# Fitting a minibinder to a DUF302 protein

A proline sits in a helix of our target, a DUF302 domain-containing protein, with a leucine on one side and a valine on the other. The site around it also offers two acidic residues, several arginines and a histidine in a loop.

Target sequence: MTETSGVVSIASRLGYEETLARLQSEIGRRHLTLFIAIDQQQEAMRAGLTLRPTTLLIFGSPAAGTRVMQASPEAAIDLPLKILVWEDETSQVWVAVNDGAYLEHRHQLADEFLPVLGAARALVQAVLT

Starting minibinder, 63 residues: MSEEEEEELFERLAEKLAEKYEEEFGMRIFALDLDERQAVLFMKKFGFSEEEIELFKRVYFER

Predicted complex (target, then binder):
């Protein structure tokens, strides 16, 4: 964990596509909405460039997100929640999320919101452990 | 109360907590996702009795 950046990276023992599939299944199991999956490798290819496999999942709960934004409107810059899945040069798959405590501190949110802000990390841990 | 009876009641409390949480936050939460302080915070918010809270803590966090 890197405290200075607020990004937590976790190695996946699963392949890239299986990691993505399991994360999306867990989003559904938690009754969260997947708003969009951005395939950044495909976007790089459309621009005539190469990128190793990289997908950004953007997801959340409108109810939870609205309560956070009511408490701190600027927190919307970090919502909905996000999970990044990418493959490094050794073909190791990584999953990265914003740390919930980092977001809580950044936006001076009450501890009540920590489970909402940390949901991405909790979801990833449930899938990868 | 037997250990089996306590575990059954714990599971009902965890489900009730998840239902109350989802009514307010629109997302499913699991006991595994909470530390003890967070669990107590929401159980108090949602009106669980002191007996229910102590059972939840005993079965899940203290064994």
């Amino acid at each position: 964990m890197t405290e200075t950046s607020g990004v937590v990276s976790i190695a996946s023992r699963l392949g890239y596509e299986e990691t993505l599939a399991r994360l999306q299944s867990e989003i559904g199991r938690r009754h969260l909405t997947l708003f969009i999956a951005i395939d950044q490798q495909q976007e790089a290819m459309r621009a005539g460039l190469t990128l190793r496999p990289t997908t950004l999942l953007i997801f959340g709960s409108p109810a939870a997100g609205t309560r956070v934004m009511q408490a701190s409107p600027e927190a919307a810059i970090d919502l909905p929640l996000k999970i990044l899945v990418w493959e490094d040069e050794t073909s190791q798959v990584w999953v990265a999320v914003n740390d919930g405590a980092y977001l809580e501190h950044r936006h001076q949110l009450a501890d009540e919101f920590l489970p909402v802000l940390g949901a991405a990390r909790a979801l990833v841990q449930a899938v990868l452990t | 109360m037997s250990e089996e009876e306590e575990e059954e009641l714990f599971e009902r409390l965890a489900e009730k907590l998840a239902e109350k949480y989802e009514e307010e936050f629109g997302m499913r939460i699991f006991a595994l996702d909470l530390d003890e302080r967070q669990a107590v915070l929401f159980m108090k918010k949602f009106g669980f009795s002191e007996e229910e809270i102590e059972l939840f803590k005993r079965v899940y966090f203290e064994r």

The starting binder meets that proline, Pro115, with Leu34 and Phe42. Its first helix ends against the target's Ala64 and Arg67, the following loop runs past target Arg30, and its second helix faces target Asp111 and Glu112.

All structures and binding outcomes here are computational estimates, and none has been measured. In each round, a script mutates the best binder so far, which we call the baseline.

## Round 1

Problem: What happens when we mutate leucine 34 to valine and lysine 45 to tyrosine?

Solution: The predicted effect is strongly negative, and the baseline stays. Originally, Leu34 rests on target Pro115 and Lys45 forms a salt bridge with target Glu112. Valine is shorter and tyrosine is uncharged, so both contacts may suffer, but the mutant cannot be placed reliably enough to tell.

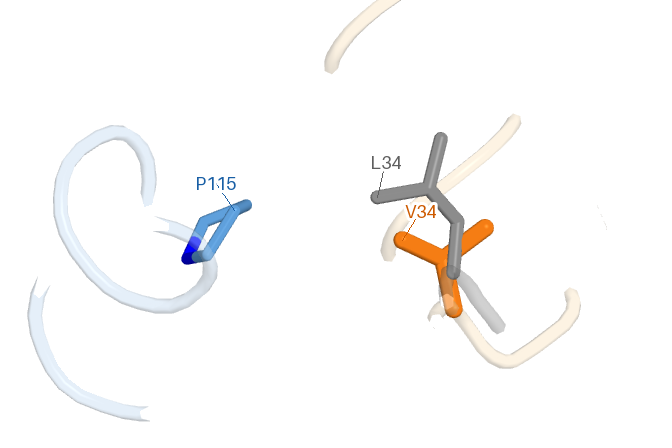
Leucine 34 to valine beside target Pro115, with the old side chain in gray, the new one in orange and the target in blue. Each close-up shows one of several predicted models, with close polar atoms joined by dashes; the text counts only contacts that most of the models share.

## Round 2

Problem: How does the binder respond to phenylalanine 25 to tyrosine plus phenylalanine 61 to tyrosine?

Solution: It scores about level with the baseline, which stays. Tyr25 keeps the backbone hydrogen bonds to target Ser61 and Ala64, losing contact with target Val116 but adding a hydrogen bond to Glu112. Binder position 61 has no lasting contact in either form.

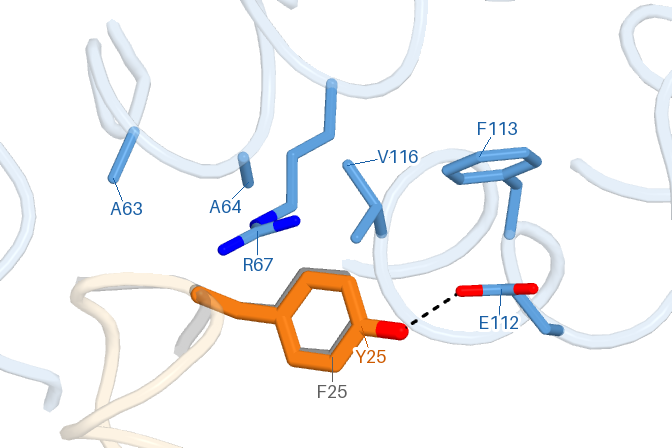
Phenylalanine 25 to tyrosine among target Ala64, Arg67, Glu112 and Val116.

## Round 3

Problem: What about tyrosine 21 to phenylalanine with leucine 32 to aspartate?

Solution: The pair is expected to help and becomes the baseline. Tyr21 only grazes target Pro115 and Val116, whereas Phe21 settles against the proline. Dropping the hydroxyl may suit this nonpolar patch. Binder position 32 makes no consistent contact before or after, though it could contribute indirectly.

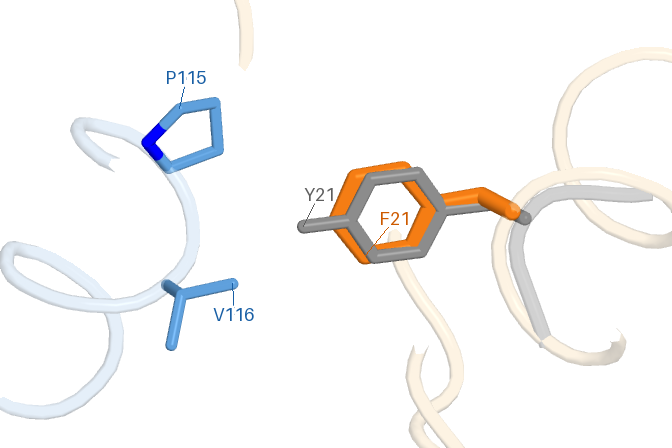
Tyrosine 21 to phenylalanine near target Pro115 and Val116.

## Round 4

Problem: How does the loop take methionine 27 to glutamine and phenylalanine 30 to aspartate?

Solution: The design ranks worse and is dropped. Gln27 still touches target Leu32 and adds Ser61. Asp30 replaces the ring's packing against target Arg29 and Arg30 with salt bridges, but sits near the target's negative Glu26. Lost packing and repulsion may outweigh the new charge pairs.

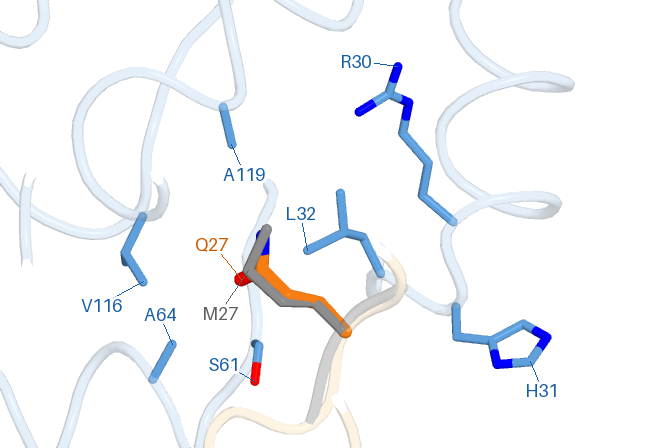
Methionine 27 to glutamine among target Leu32, Ser61, Ala64 and Val116.

## Round 5

Problem: What follows from glutamate 22 to lysine and glutamate 24 to aspartate?

Solution: The mutant scores below the baseline and is set aside. Lys22 preserves the hydrogen bond and packing with target His31. Asp24 keeps its backbone hydrogen bond to target Arg67 but no longer lies against it, plausibly because it is shorter. Either mutation could be responsible.

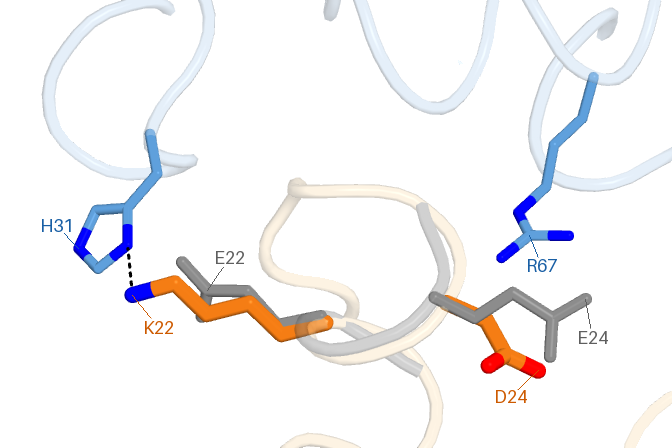
Glutamate 24 to aspartate and glutamate 22 to lysine, with target His31 and Arg67.

## Round 6

Problem: Where do phenylalanine 25 to glutamate and lysine 45 to arginine leave us?

Solution: They are predicted to destabilize the complex, so neither is kept. Glu25 forms a salt bridge with target Arg67 but gives up the ring's packing there and on Val116. Arg45 still pairs with target Glu112, while approaching the positive Arg67. Both the missing ring and that repulsion are possible costs.

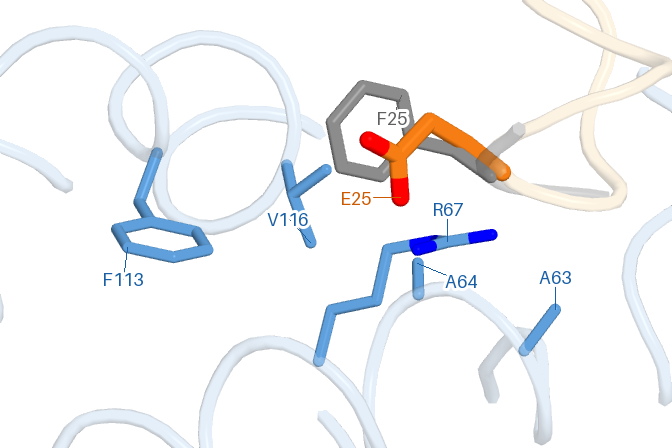
Phenylalanine 25 to glutamate among target Ala64, Arg67 and Val116.

## Round 7

Problem: What do glutamate 22 to aspartate and phenylalanine 25 to glutamine do together?

Solution: Their predicted effect is negative, and the baseline holds. Asp22 retains the contacts with target His31, but Gln25 loses those with target Arg67 and Val116. Binder Phe21 also leaves target Pro115 as binder Ile29 moves in, suggesting that the interface shifts.

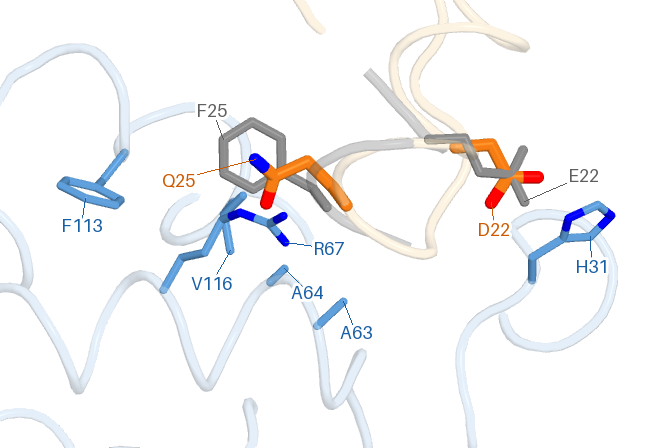
Phenylalanine 25 to glutamine and glutamate 22 to aspartate, with target His31, Ala64, Arg67 and Val116.

## Round 8

Problem: How do phenylalanine 30 to tyrosine and leucine 41 to arginine fare?

Solution: The ranking is essentially unchanged, and neither is adopted. Tyr30 stays against target Arg29 and Arg30 and adds a hydrogen bond to the former. Arg41 trades leucine's contact with target Glu112 for a salt bridge to Asp111. The extra polar contacts bring no evident net gain.

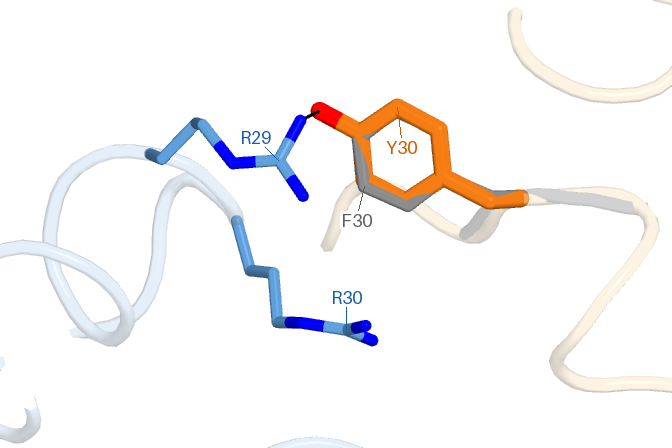
Phenylalanine 30 to tyrosine beside target Arg29 and Arg30.

## Round 9

Problem: What if phenylalanine 25 to glutamine comes with glutamine 38 to valine?

Solution: This combination is expected to hurt and is discarded. Val38 turns a glancing contact with target Pro115 into a closer one. Gln25 reaches target Val116 this time but still misses Arg67, and binder Leu41 and Lys45 both let go of target Glu112. The absent ring is again a suspect.

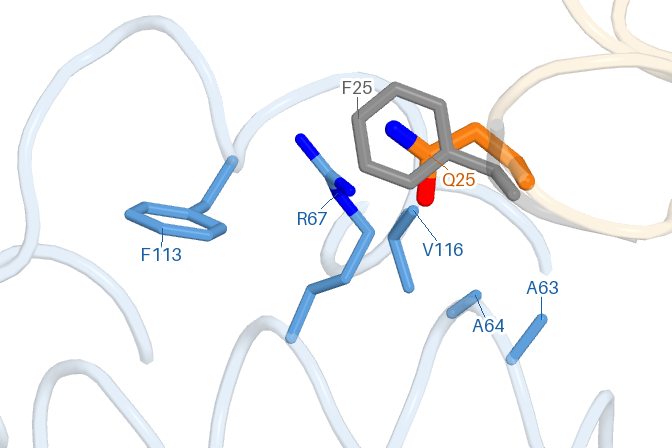
Phenylalanine 25 to glutamine among target Ala64, Arg67 and Val116.

## Round 10

Problem: What does phenylalanine 25 to tyrosine do alone?

Solution: Its predicted effect is neutral, so Phe25 remains. Tyrosine preserves the packing against target Ala64, Arg67 and Val116 and hydrogen bonds to Glu112. Binder Glu24 gains a salt bridge to target Arg67, while binder Phe21 loses target Pro115. Either aromatic ring seems to fit.

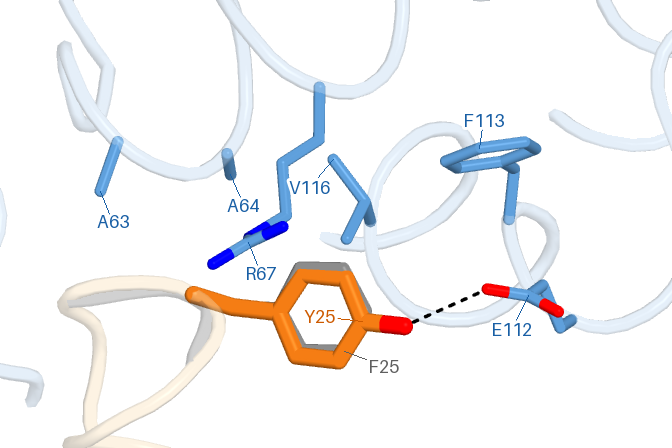
Phenylalanine 25 to tyrosine with target Ala64, Arg67, Glu112 and Val116.

## Round 11

Problem: What is the effect of tyrosine 60 to glutamine?

Solution: The mutant scores above the baseline and replaces it. Position 60 lies in the binder's third helix, where neither side chain keeps in touch with the target. The contacts do not explain this gain.

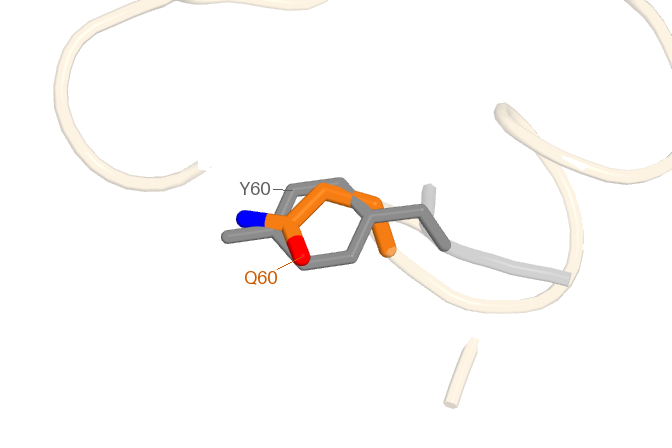
Tyrosine 60 to glutamine, with no target residue close enough to show.

## Round 12

Problem: How does glutamine 38 to threonine compare?

Solution: It ranks about the same and is not carried forward. In the second helix, Gln38 only brushes target Leu114 and Pro115, while Thr38 sits against the proline. That added contact apparently counts for little.

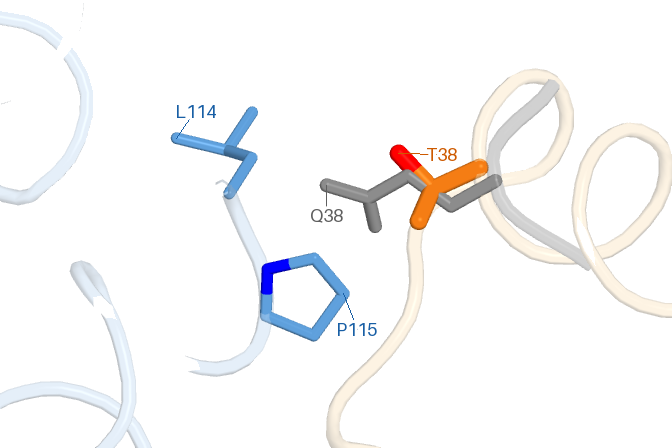
Glutamine 38 to threonine near target Leu114 and Pro115.

## Round 13

Problem: What happens with phenylalanine 25 to isoleucine?

Solution: It is predicted to destabilize the complex severely and is rejected. In this baseline, Phe25 nestles among target Ala64, Arg67, Glu112, Phe113 and Val116, with backbone hydrogen bonds to Ser61 and Ala64. Ile25 has only a backbone hydrogen bond to target Arg67. Being hydrophobic is apparently not enough: a short, branched side chain probably cannot fill the space as a flat ring does.

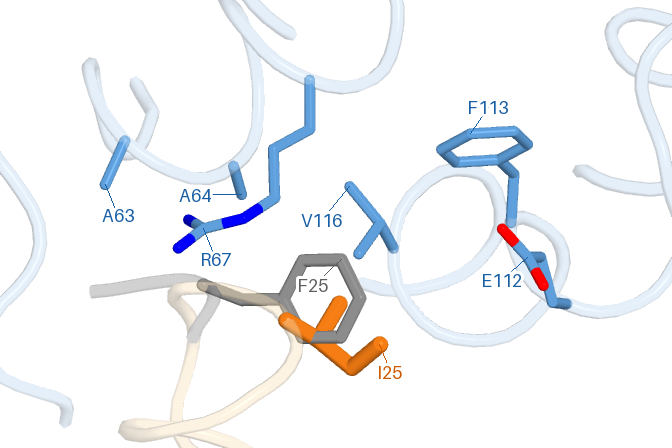
Phenylalanine 25 to isoleucine among target Ala64, Arg67, Glu112, Phe113 and Val116.

## Round 14

Problem: How does the second helix take arginine 37 to proline?

Solution: The design scores on a par with the baseline, which stays. Arg37 leans on target Asp111 and forms a salt bridge with it, whereas Pro37 has no persistent partner. That bridge appears dispensable.

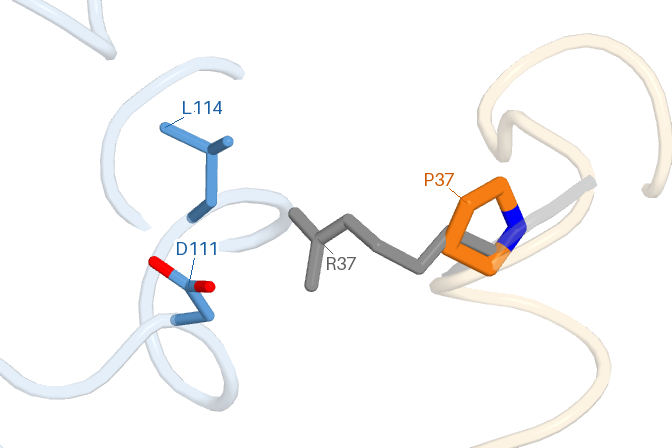
Arginine 37 to proline near target Asp111 and Leu114.

## Round 15

Problem: What comes of reversing a charge with glutamate 22 to arginine?

Solution: The predicted effect is negative, so Glu22 stays. Both side chains touch target His31 and hydrogen bond to it, so the contacts leave the drop unexplained. Glutamate's charge and length together may suit a histidine that follows two arginines in the target.

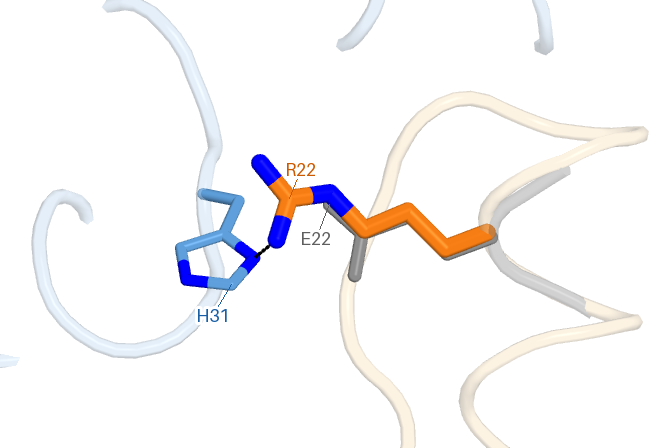
Glutamate 22 to arginine beside target His31.

## Round 16

Problem: And the nearby reversal, glutamate 24 to lysine?

Solution: It is expected to make little difference and is not kept. Lys24 preserves the packing and backbone hydrogen bond with target Arg67, and turns a like-charge encounter with target Glu112 into a salt bridge. Reach may matter more than charge here, which would also fit the shorter aspartate in round 5.

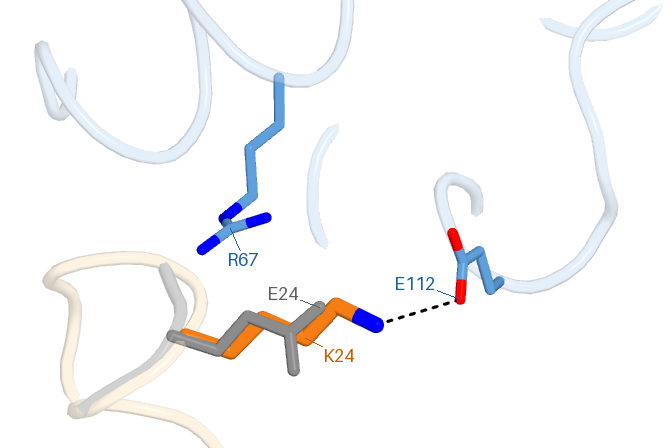
Glutamate 24 to lysine with target Arg67 and Glu112.

## Round 17

Problem: What do glycine 26 to glutamine and lysine 45 to asparagine bring?

Solution: The pair ranks worse, leaving the baseline in place. Gln26 keeps the backbone hydrogen bond to target Ser61 and gains contact with Ala63. Asn45 loses the salt bridge and scarcely reaches target Glu112. The cost could lie there, or in losing glycine's flexibility where the first helix ends.

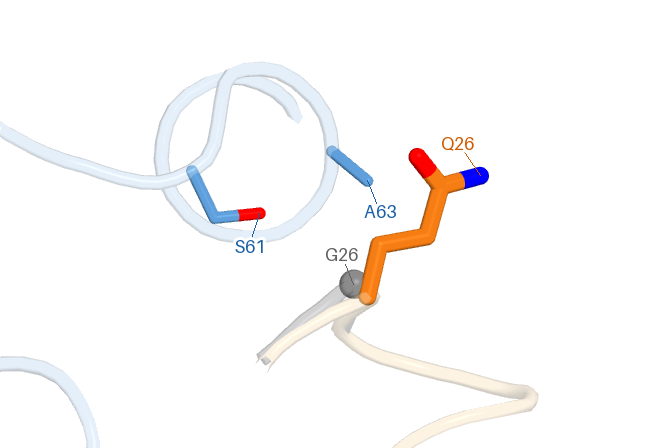
Glycine 26 to glutamine beside target Ser61 and Ala63.

## Round 18

Problem: How about arginine 37 to lysine with phenylalanine 42 to leucine?

Solution: They are predicted to stabilize the complex, and both join the baseline. Lys37 keeps the salt bridge to target Asp111 without arginine's packing, and Leu42 stays on target Pro115 while leaving Glu112. Binder Gln38 now meets target Leu114, and binder Leu41 reaches target Asp111. The second helix may sit more snugly, though neither mutation can be credited alone.

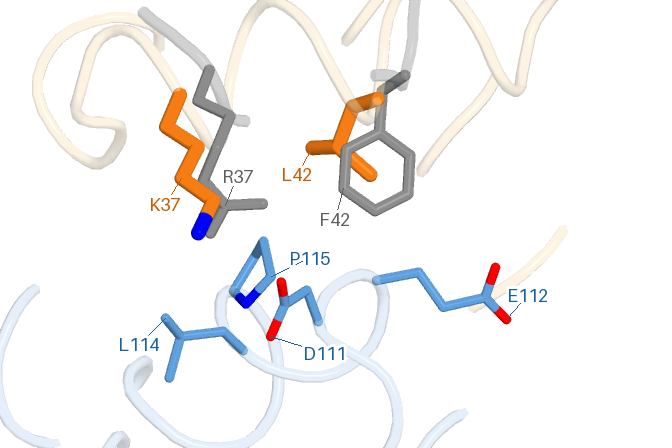
Phenylalanine 42 to leucine and arginine 37 to lysine, with target Asp111, Glu112, Leu114 and Pro115.

## Round 19

Problem: What results from phenylalanine 21 to tyrosine and leucine 41 to lysine?

Solution: The mutant scores far below the baseline and is dropped. Tyr21 keeps target Pro115, adds Val116 and hydrogen bonds to the backbone of Glu112. Lys41 swaps packing against target Asp111 and Glu112 for a salt bridge to Asp111. Meanwhile, binder Glu22 loses target His31 and binder Glu24 stops resting on target Arg67, so the new contacts may draw the first helix out of position.

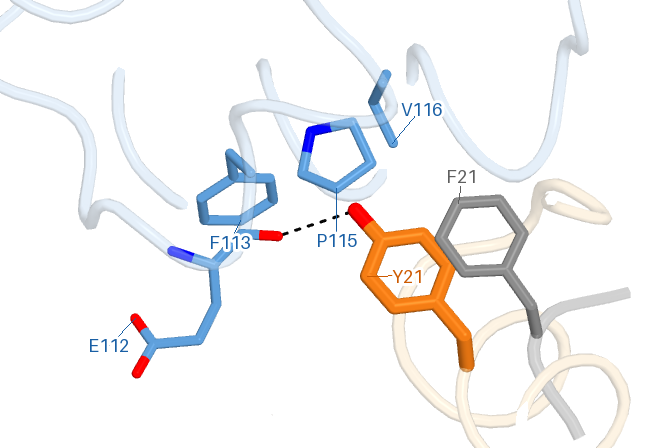
Phenylalanine 21 to tyrosine among target Glu112, Phe113, Pro115 and Val116.

## The best design

The baseline from round 18 is the overall best, ranking far better than the start, with a confidently predicted interface. It carries tyrosine 21 to phenylalanine, leucine 32 to aspartate, arginine 37 to lysine, phenylalanine 42 to leucine and tyrosine 60 to glutamine.

Final sequence: MSEEEEEELFERLAEKLAEKFEEEFGMRIFADDLDEKQAVLLMKKFGFSEEEIELFKRVQFER

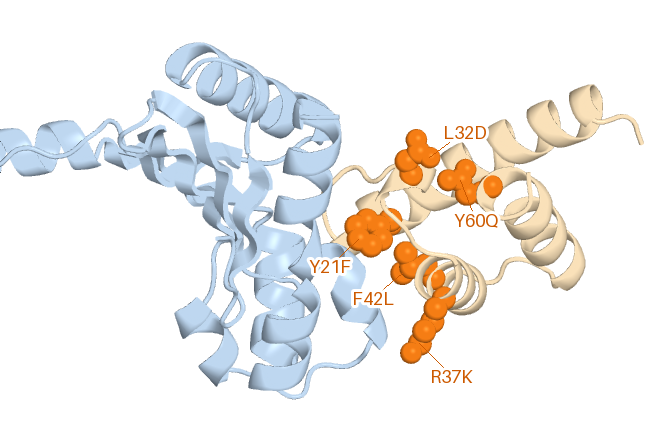
The final complex, with the target in pale blue, the binder in pale orange and the side chains that differ from the start as orange spheres.

## What this target wants

Most clearly, the predictions favor an aromatic ring at binder position 25, lying against target Ala64, Arg67 and Val116 while the backbone hydrogen bonds to Ser61 and Ala64. Phenylalanine and tyrosine both serve. Glutamate is also preferred over arginine at binder position 22, opposite target His31.

Around target Pro115, the favored design places nonpolar Phe21, Leu34 and Leu42. It also keeps Gly26 at the start of the loop, a ring at position 30 against the target's Arg29 and Arg30, and Lys45 paired with target Glu112. These preferences come from paired mutations and are less certain. Binder positions 24, 37 and 38 tolerate some change, and glutamine at 60 is expected to help without a direct contact.

The predictions argue against removing the ring at 25, putting a positive charge at 22, or combining tyrosine at 21 with lysine at 41. They also discourage giving up packing for a new salt bridge, a trade that never improves on the baseline here.